Substitutions in a nanobody designed against a bacterial MIP18 family-like protein

The target is a bacterial MIP18 family-like domain-containing protein.

Target sequence: MSETLEMKPASEEELREALYDVVDPELGIDVVNLGLIYGIHIDDSNVATIDMTLTSAACPLTDVIEDQAKSATDGLVSELRINWVWMPPWGPDKITDDGREQLRALGFNV

Starting nanobody, numbered sequentially along the chain like the target: QVQLQESGGGLVQAGGSLRLSCAASGTIFSIYAEGWYRQAPGKERELVAGIVLGIFTRYADSVKGRFTISRDNAKNTVYLQMNSLKPEDTAVYYCAVKDLSGYSSGGYYEYWGQGTQVTVSS

All structures and outcomes described here are computed predictions, not experimental measurements.

1. The first candidate carries Y32W in CDR1, where Tyr32 rests against target Pro25 and Glu26. Predicted engagement with the target intensifies. Trp32 keeps both contacts, reaches target Pro60 and Leu61, and hydrogen-bonds to target Asp24, while binder Phe56 gains target Val110. The indole probably helps by combining a broad nonpolar face with a hydrogen-bond donor. This candidate becomes the parent sequence.

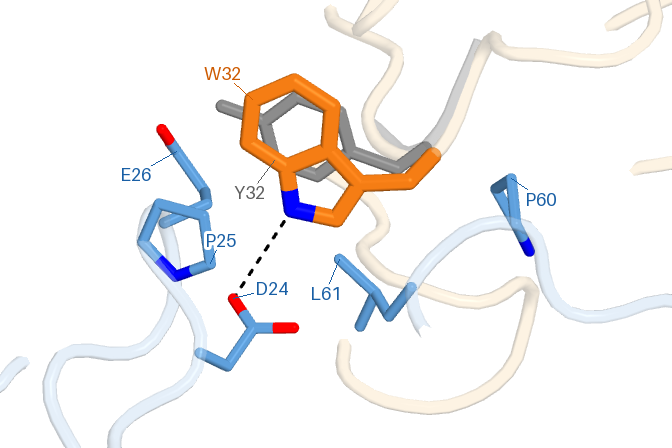
Y32W is shown with the old side chain in gray, the new one in orange, and target Asp24, Pro25, Glu26, Pro60 and Leu61 in blue. Here and below, any dashes link polar atoms that lie close in one sampled model; the text counts only contacts that most of the models share.

2. F29V+T57F+Y103R alters all three CDRs. Binder Phe29 grazes target Pro60, Thr57 pairs its backbone with that of target Asn109, and Tyr103 lies against target Val64 and Asp67. The combination is a heavy loser for predicted binding. No reliable binding arrangement emerges, and no single substitution can be blamed.

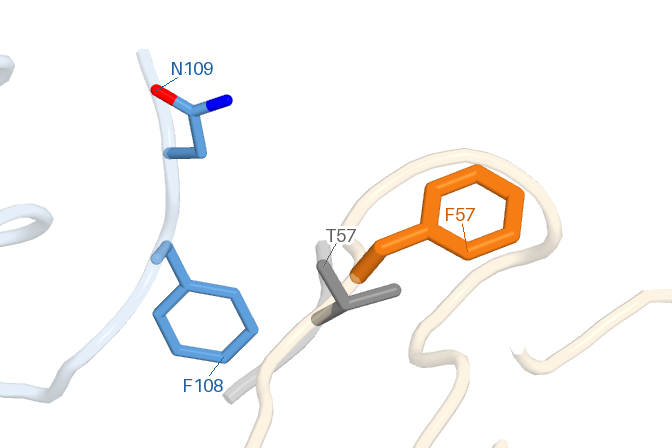
T57F is shown beside target Phe108 and Asn109.

3. L53A shortens a CDR2 leucine that contacts target Leu61. With this substitution in the binder, predicted affinity falls. Ala53 only brushes target Thr55. Binder Trp32 loses its hydrogen bond to target Asp24 and its contact with Pro25, and binder Arg58 loses its salt bridge to target Glu26, suggesting that bulk here supports neighbouring interactions.

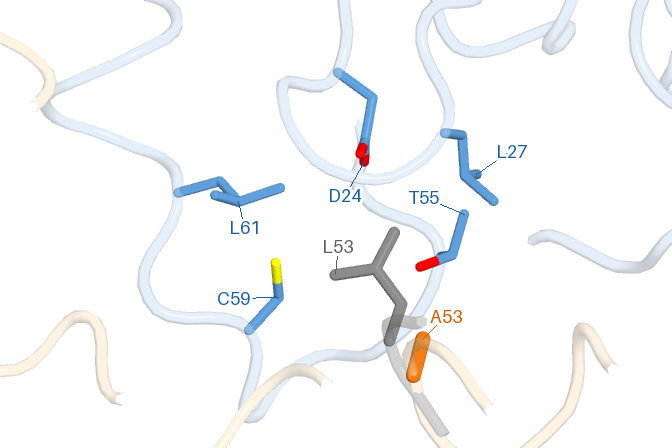
L53A is shown among target Asp24, Thr55, Cys59 and Leu61.

4. T57L replaces the CDR2 threonine whose backbone hydrogen-bonds to target Asn109. Modelled engagement fades. The backbone bond survives, binder Ile55 gains target Trp90, and binder Tyr103 gains contact with target Asp63 and a hydrogen bond to Asp67, so the contacts do not explain the decline.

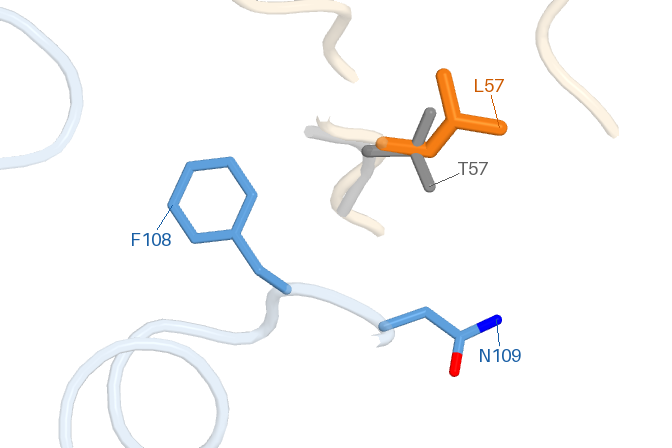
T57L appears beside target Phe108 and Asn109.

5. S30G removes a CDR1 side chain that only skims target Pro60. The change is roughly neutral for predicted binding and is not carried forward. Gly30 remains equally peripheral, and binder Ile55 picks up target Trp90. The serine side chain apparently contributes little.

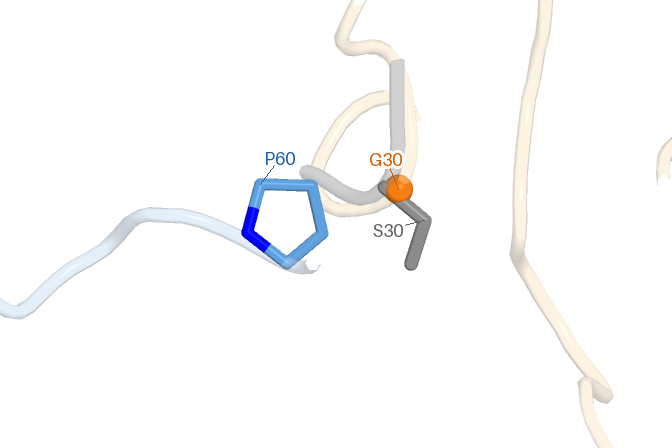
S30G is shown near target Pro60.

6. S30R+V52I+F56W enlarges the same serine and two CDR2 residues. Binder Val52 contacts target Glu26, Leu27 and Phe108, and binder Phe56 sits among target Leu27, Trp90, Ile95, Leu103, Phe108 and Val110. With these substitutions, predicted affinity falls sharply. The nanobody docks differently, with Arg30 forming a salt bridge to target Asp74, Ile52 meeting target Glu17, and Trp56 meeting target Tyr20 and Asp21. The original site may lack room for the larger residues.

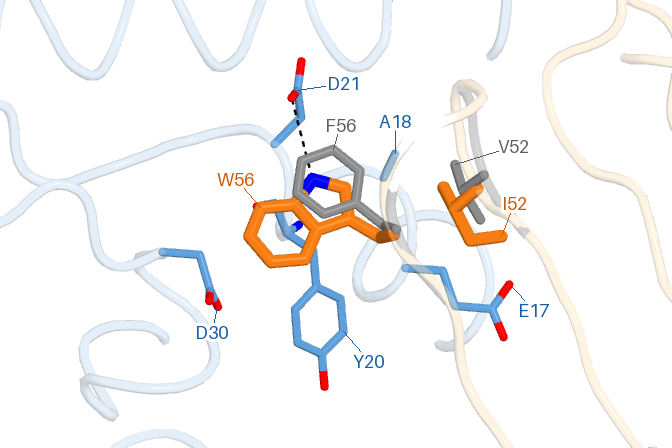
F56W and V52I are shown near target Glu17, Tyr20 and Asp21, with the parent superimposed on the candidate's pose.

7. L53M exchanges the CDR2 leucine touching target Leu61 for an unbranched side chain. Computed engagement intensifies. Met53 contacts target Asp24, Thr55, Cys59 and Leu61 and makes a backbone hydrogen bond to target Thr55. Binder Ile55 gains target Trp90, although Ala33 loses target Glu26 and Phe56 loses target Val110. Methionine's reach and flexibility probably fit this surface better, and L53M joins Y32W in the parent sequence.

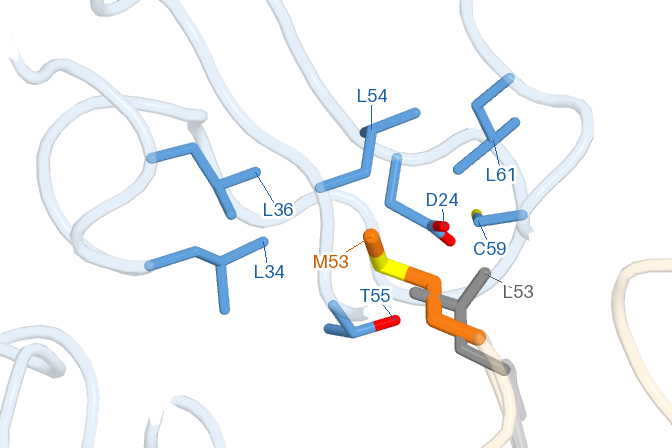
L53M is shown among target Asp24, Thr55, Cys59 and Leu61.

8. F29L+I31Y+Y103R changes two CDR1 residues at the fringe of target Pro60, together with the CDR3 tyrosine resting on target Val64. The set is a heavy loser for predicted binding. The complex cannot be modelled with confidence. Y103R is shared with candidate 2, which makes it a suspect without isolating it.

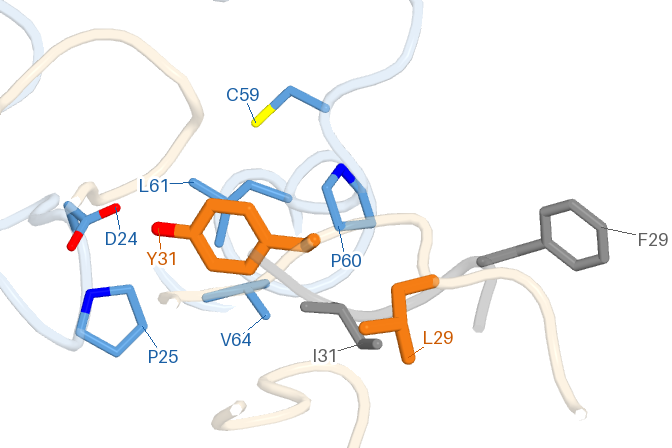
I31Y and F29L are overlaid on the parent's pose near target Pro25, Pro60 and Leu61.

9. F29T+I55S+Y103H replaces binder Phe29, marginal to target Pro60; Ile55, which leans from CDR2 on target Thr55 and Trp90; and Tyr103, on target Val64. Predicted affinity drops steeply. Thr29 and Ser55 keep their predecessors' partners and binder Phe56 gains target Thr55, but His103 merely grazes target Asp63. Reduced nonpolar cover of target Val64 and Trp90 is a plausible cause.

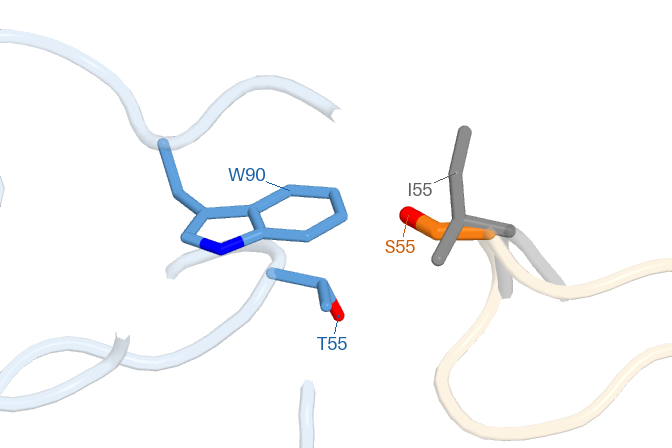
I55S is shown beside target Thr55 and Trp90.

10. W32I+M53D+Y103T replaces the tryptophan and methionine that both contact target Asp24 and Leu61, along with the tyrosine on target Val64. Expected engagement fades markedly. Ile32 retains only target Glu26, Thr103 has no stable partner, and Asp53 hydrogen-bonds to target Thr55 but lies close to target Asp24. Binder Arg58 also loses its salt bridge. Repulsion between the carboxylates probably compounds the lost packing.

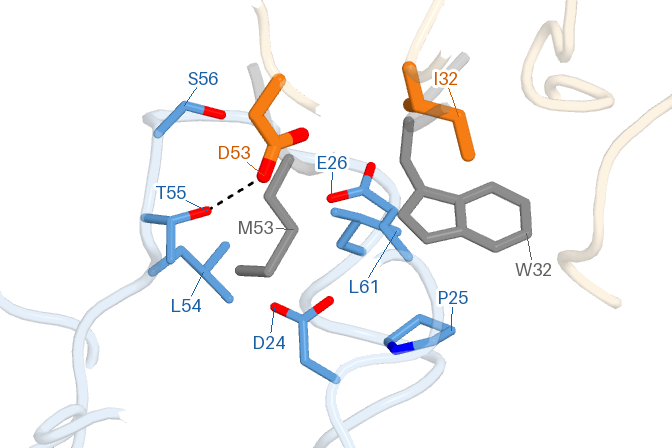
M53D and W32I appear with target Asp24, Glu26, Thr55 and Leu61.

11. Y108F removes the hydroxyl from a CDR3 tyrosine with no persistent target contact. It is about neutral for predicted binding, and the parent sequence stands. The new phenylalanine brushes target Glu26, while binder Tyr103 gains contact with target Pro25 and a hydrogen bond to target Gln68. The hydroxyl seems dispensable.

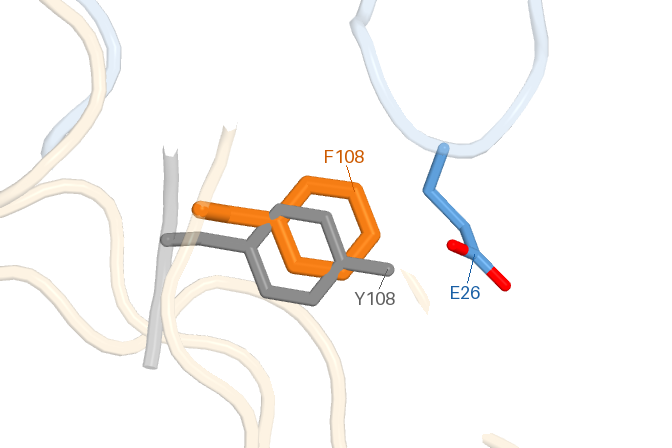
Y108F is shown near target Glu26.

12. I31D+W32Y+L100R alters peripheral binder Ile31, reverts the tryptophan bonded to target Asp24, and replaces a CDR3 leucine covering target Pro60, Leu61 and Val64. Computed affinity falls greatly. Asp31 has no lasting contact, Tyr32 lacks target Asp24 and Pro25, and Arg100 keeps only target Pro60. Binder Met53 also loses its hydrogen bond and some packing. Charge may suit this nonpolar patch poorly, although the reversion probably contributes too.

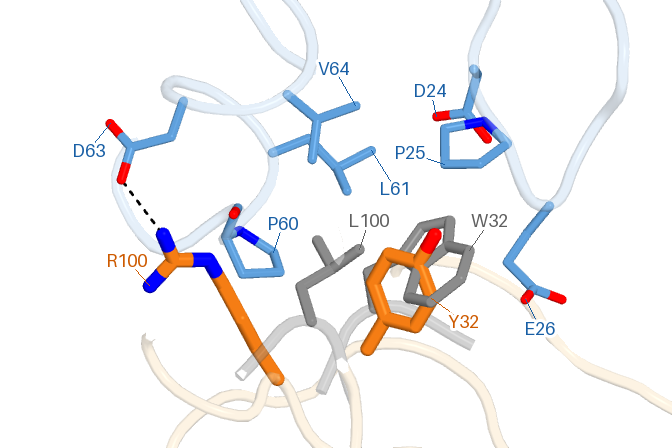
W32Y and L100R are shown with target Asp24, Glu26, Pro60, Leu61 and Val64.

13. S30D+F56I+Y59L changes binder Ser30 and Tyr59, which lightly touch target Pro60 and Gly107 respectively, and Phe56 in the target's hydrophobic pocket. Predicted engagement fades. Asp30 settles against target Pro60 and Leu59 stays marginal. Ile56 keeps target Trp90, Leu103 and Phe108 but loses Leu27, Leu34 and Ile95, suggesting that it underfills the pocket.

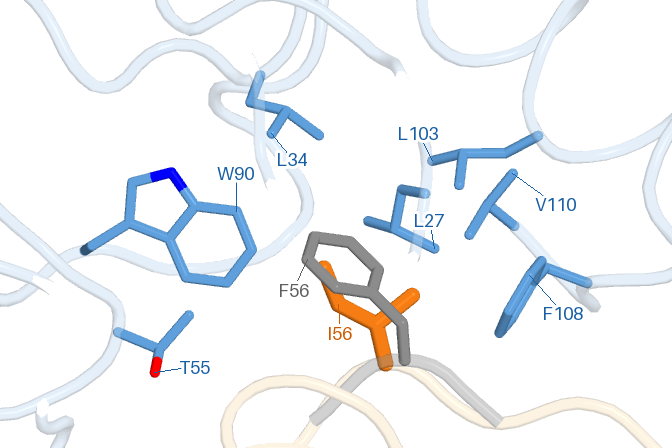
F56I is shown among target Leu27, Leu34, Trp90, Leu103 and Phe108.

14. Y109E puts an acid in place of a CDR3 tyrosine that has no stable target partner. It is a heavy loser for predicted binding. Glu109 likewise lacks a partner, but binder Trp32 loses its hydrogen bond to target Asp24. An indirect effect on loop shape is possible, though the contacts hardly explain so large a decline.

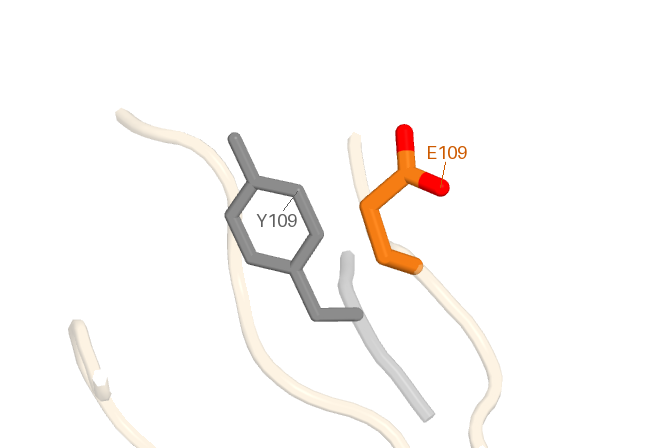
Y109E is shown with no target residue near enough to draw.

15. V52A+R58W+Y103N replaces binder Val52, against target Glu26, Leu27 and Phe108; Tyr103, against target Val64; and Arg58 of CDR2. This arginine forms a salt bridge with target Glu26, hydrogen-bonds to the target Leu106 backbone and touches target Phe108. Predicted affinity falls sharply, and no dependable pose is found. Losing charge pairing and nonpolar packing together may be responsible.

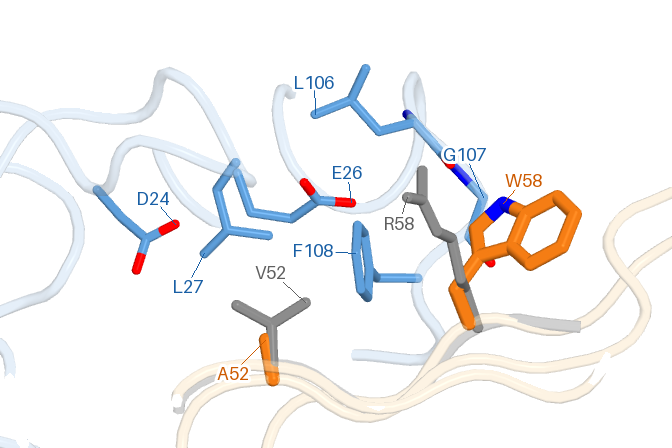
R58W and V52A are overlaid on the parent's pose near target Glu26, Leu27, Leu106 and Phe108.

16. F56Y adds a hydroxyl to the CDR2 ring enclosed by target Leu27, Leu34, Trp90, Ile95, Leu103 and Phe108. Modelled engagement fades drastically, and the nanobody can no longer be placed reliably. The pocket probably offers the hydroxyl too little room, or no hydrogen-bond partner to repay its removal from water.

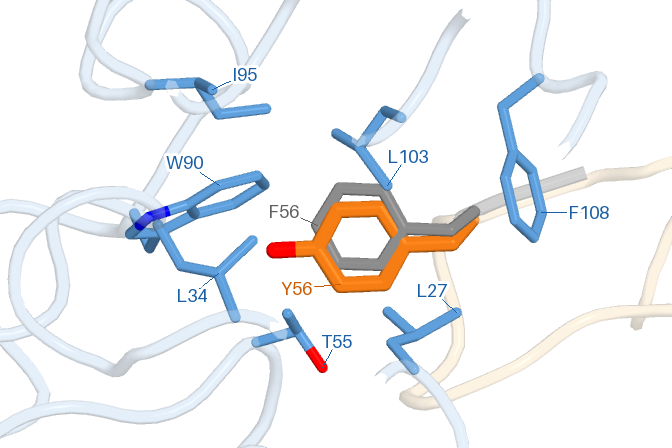
F56Y is shown among target Leu27, Leu34, Trp90, Ile95, Leu103 and Phe108.

17. I55F+G102A+Y109E changes the CDR2 isoleucine on target Thr55 and Trp90 and two CDR3 residues without sustained target contacts. The combination is a winner for predicted binding and becomes the parent sequence. Phe55 keeps both partners and adds target Pro92, binder Phe56 regains target Val110, and Ala102 and Glu109 remain unengaged. Broader aromatic packing is a plausible reason, but I55F is never tested alone. The contacts do not reveal why Y109E is tolerated here.

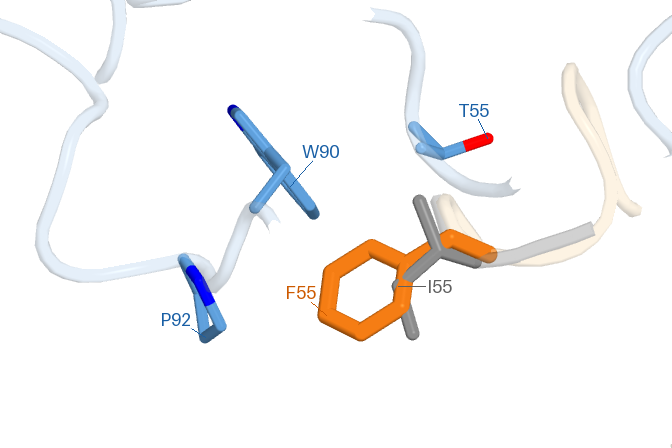
I55F is shown beside target Thr55, Trp90 and Pro92.

18. A33E replaces a CDR1 alanine lying against target Glu26. With this substitution in the binder, predicted affinity falls steeply, and no credible complex is obtained. The longer, acidic side chain probably both crowds and repels target Glu26.

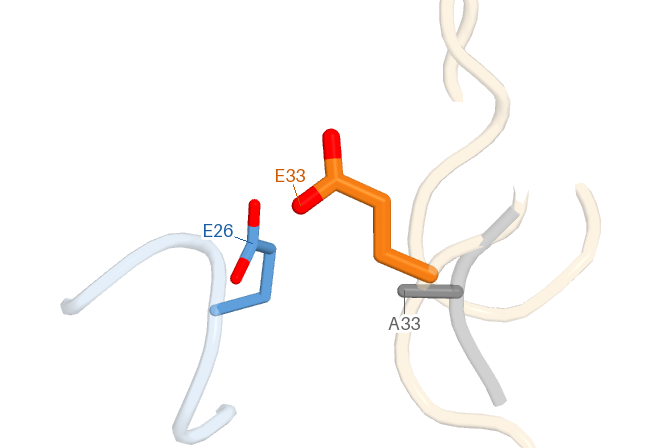
A33E is overlaid on the parent's pose beside target Glu26.

The best design is candidate 17, which carries Y32W+L53M+I55F+G102A+Y109E. It is predicted to bind far better than the starting nanobody, and its interface is modelled with confidence.

Final sequence: QVQLQESGGGLVQAGGSLRLSCAASGTIFSIWAEGWYRQAPGKERELVAGIVMGFFTRYADSVKGRFTISRDNAKNTVYLQMNSLKPEDTAVYYCAVKDLSAYSSGGYEEYWGQGTQVTVSS

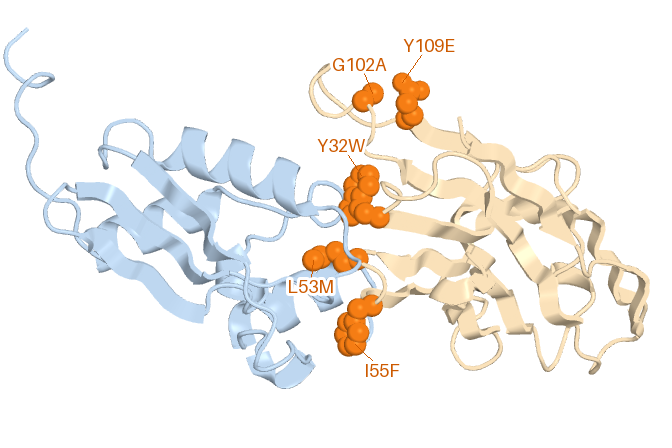
The final complex is shown with the target in pale blue, the binder in pale orange, and side chains that differ from the start as orange spheres.

The predictions favor an interface carried by CDR2 and binder position 32. Tryptophan at 32 links target Asp24 to the nonpolar Pro60 and Leu61, and flexible methionine at 53 reaches target Thr55 and Cys59; each helps as a single substitution. Phenylalanine at 56 suits the hydrophobic pocket, and another at 55 extends across target Trp90 and Pro92, although its benefit is seen only in combination. Around target Glu26, the favored binder keeps small Ala33 and Val52 and positively charged Arg58 and Lys98. It also keeps Thr57 beside target Asn109, and Leu100 and Tyr103 on target Val64. Every candidate lacking Tyr103 fares far worse, though all carry other substitutions.

The predictions disfavor alanine at binder position 53, tyrosine at 56, leucine at 57 and glutamate at 33. Combined substitutions also argue, less directly, against an acid at 53, a smaller or larger residue at 56, and arginine at 100. Glutamate at 109 is disfavored alone and tolerated alongside I55F+G102A, so even positions without direct contacts need to be judged in context.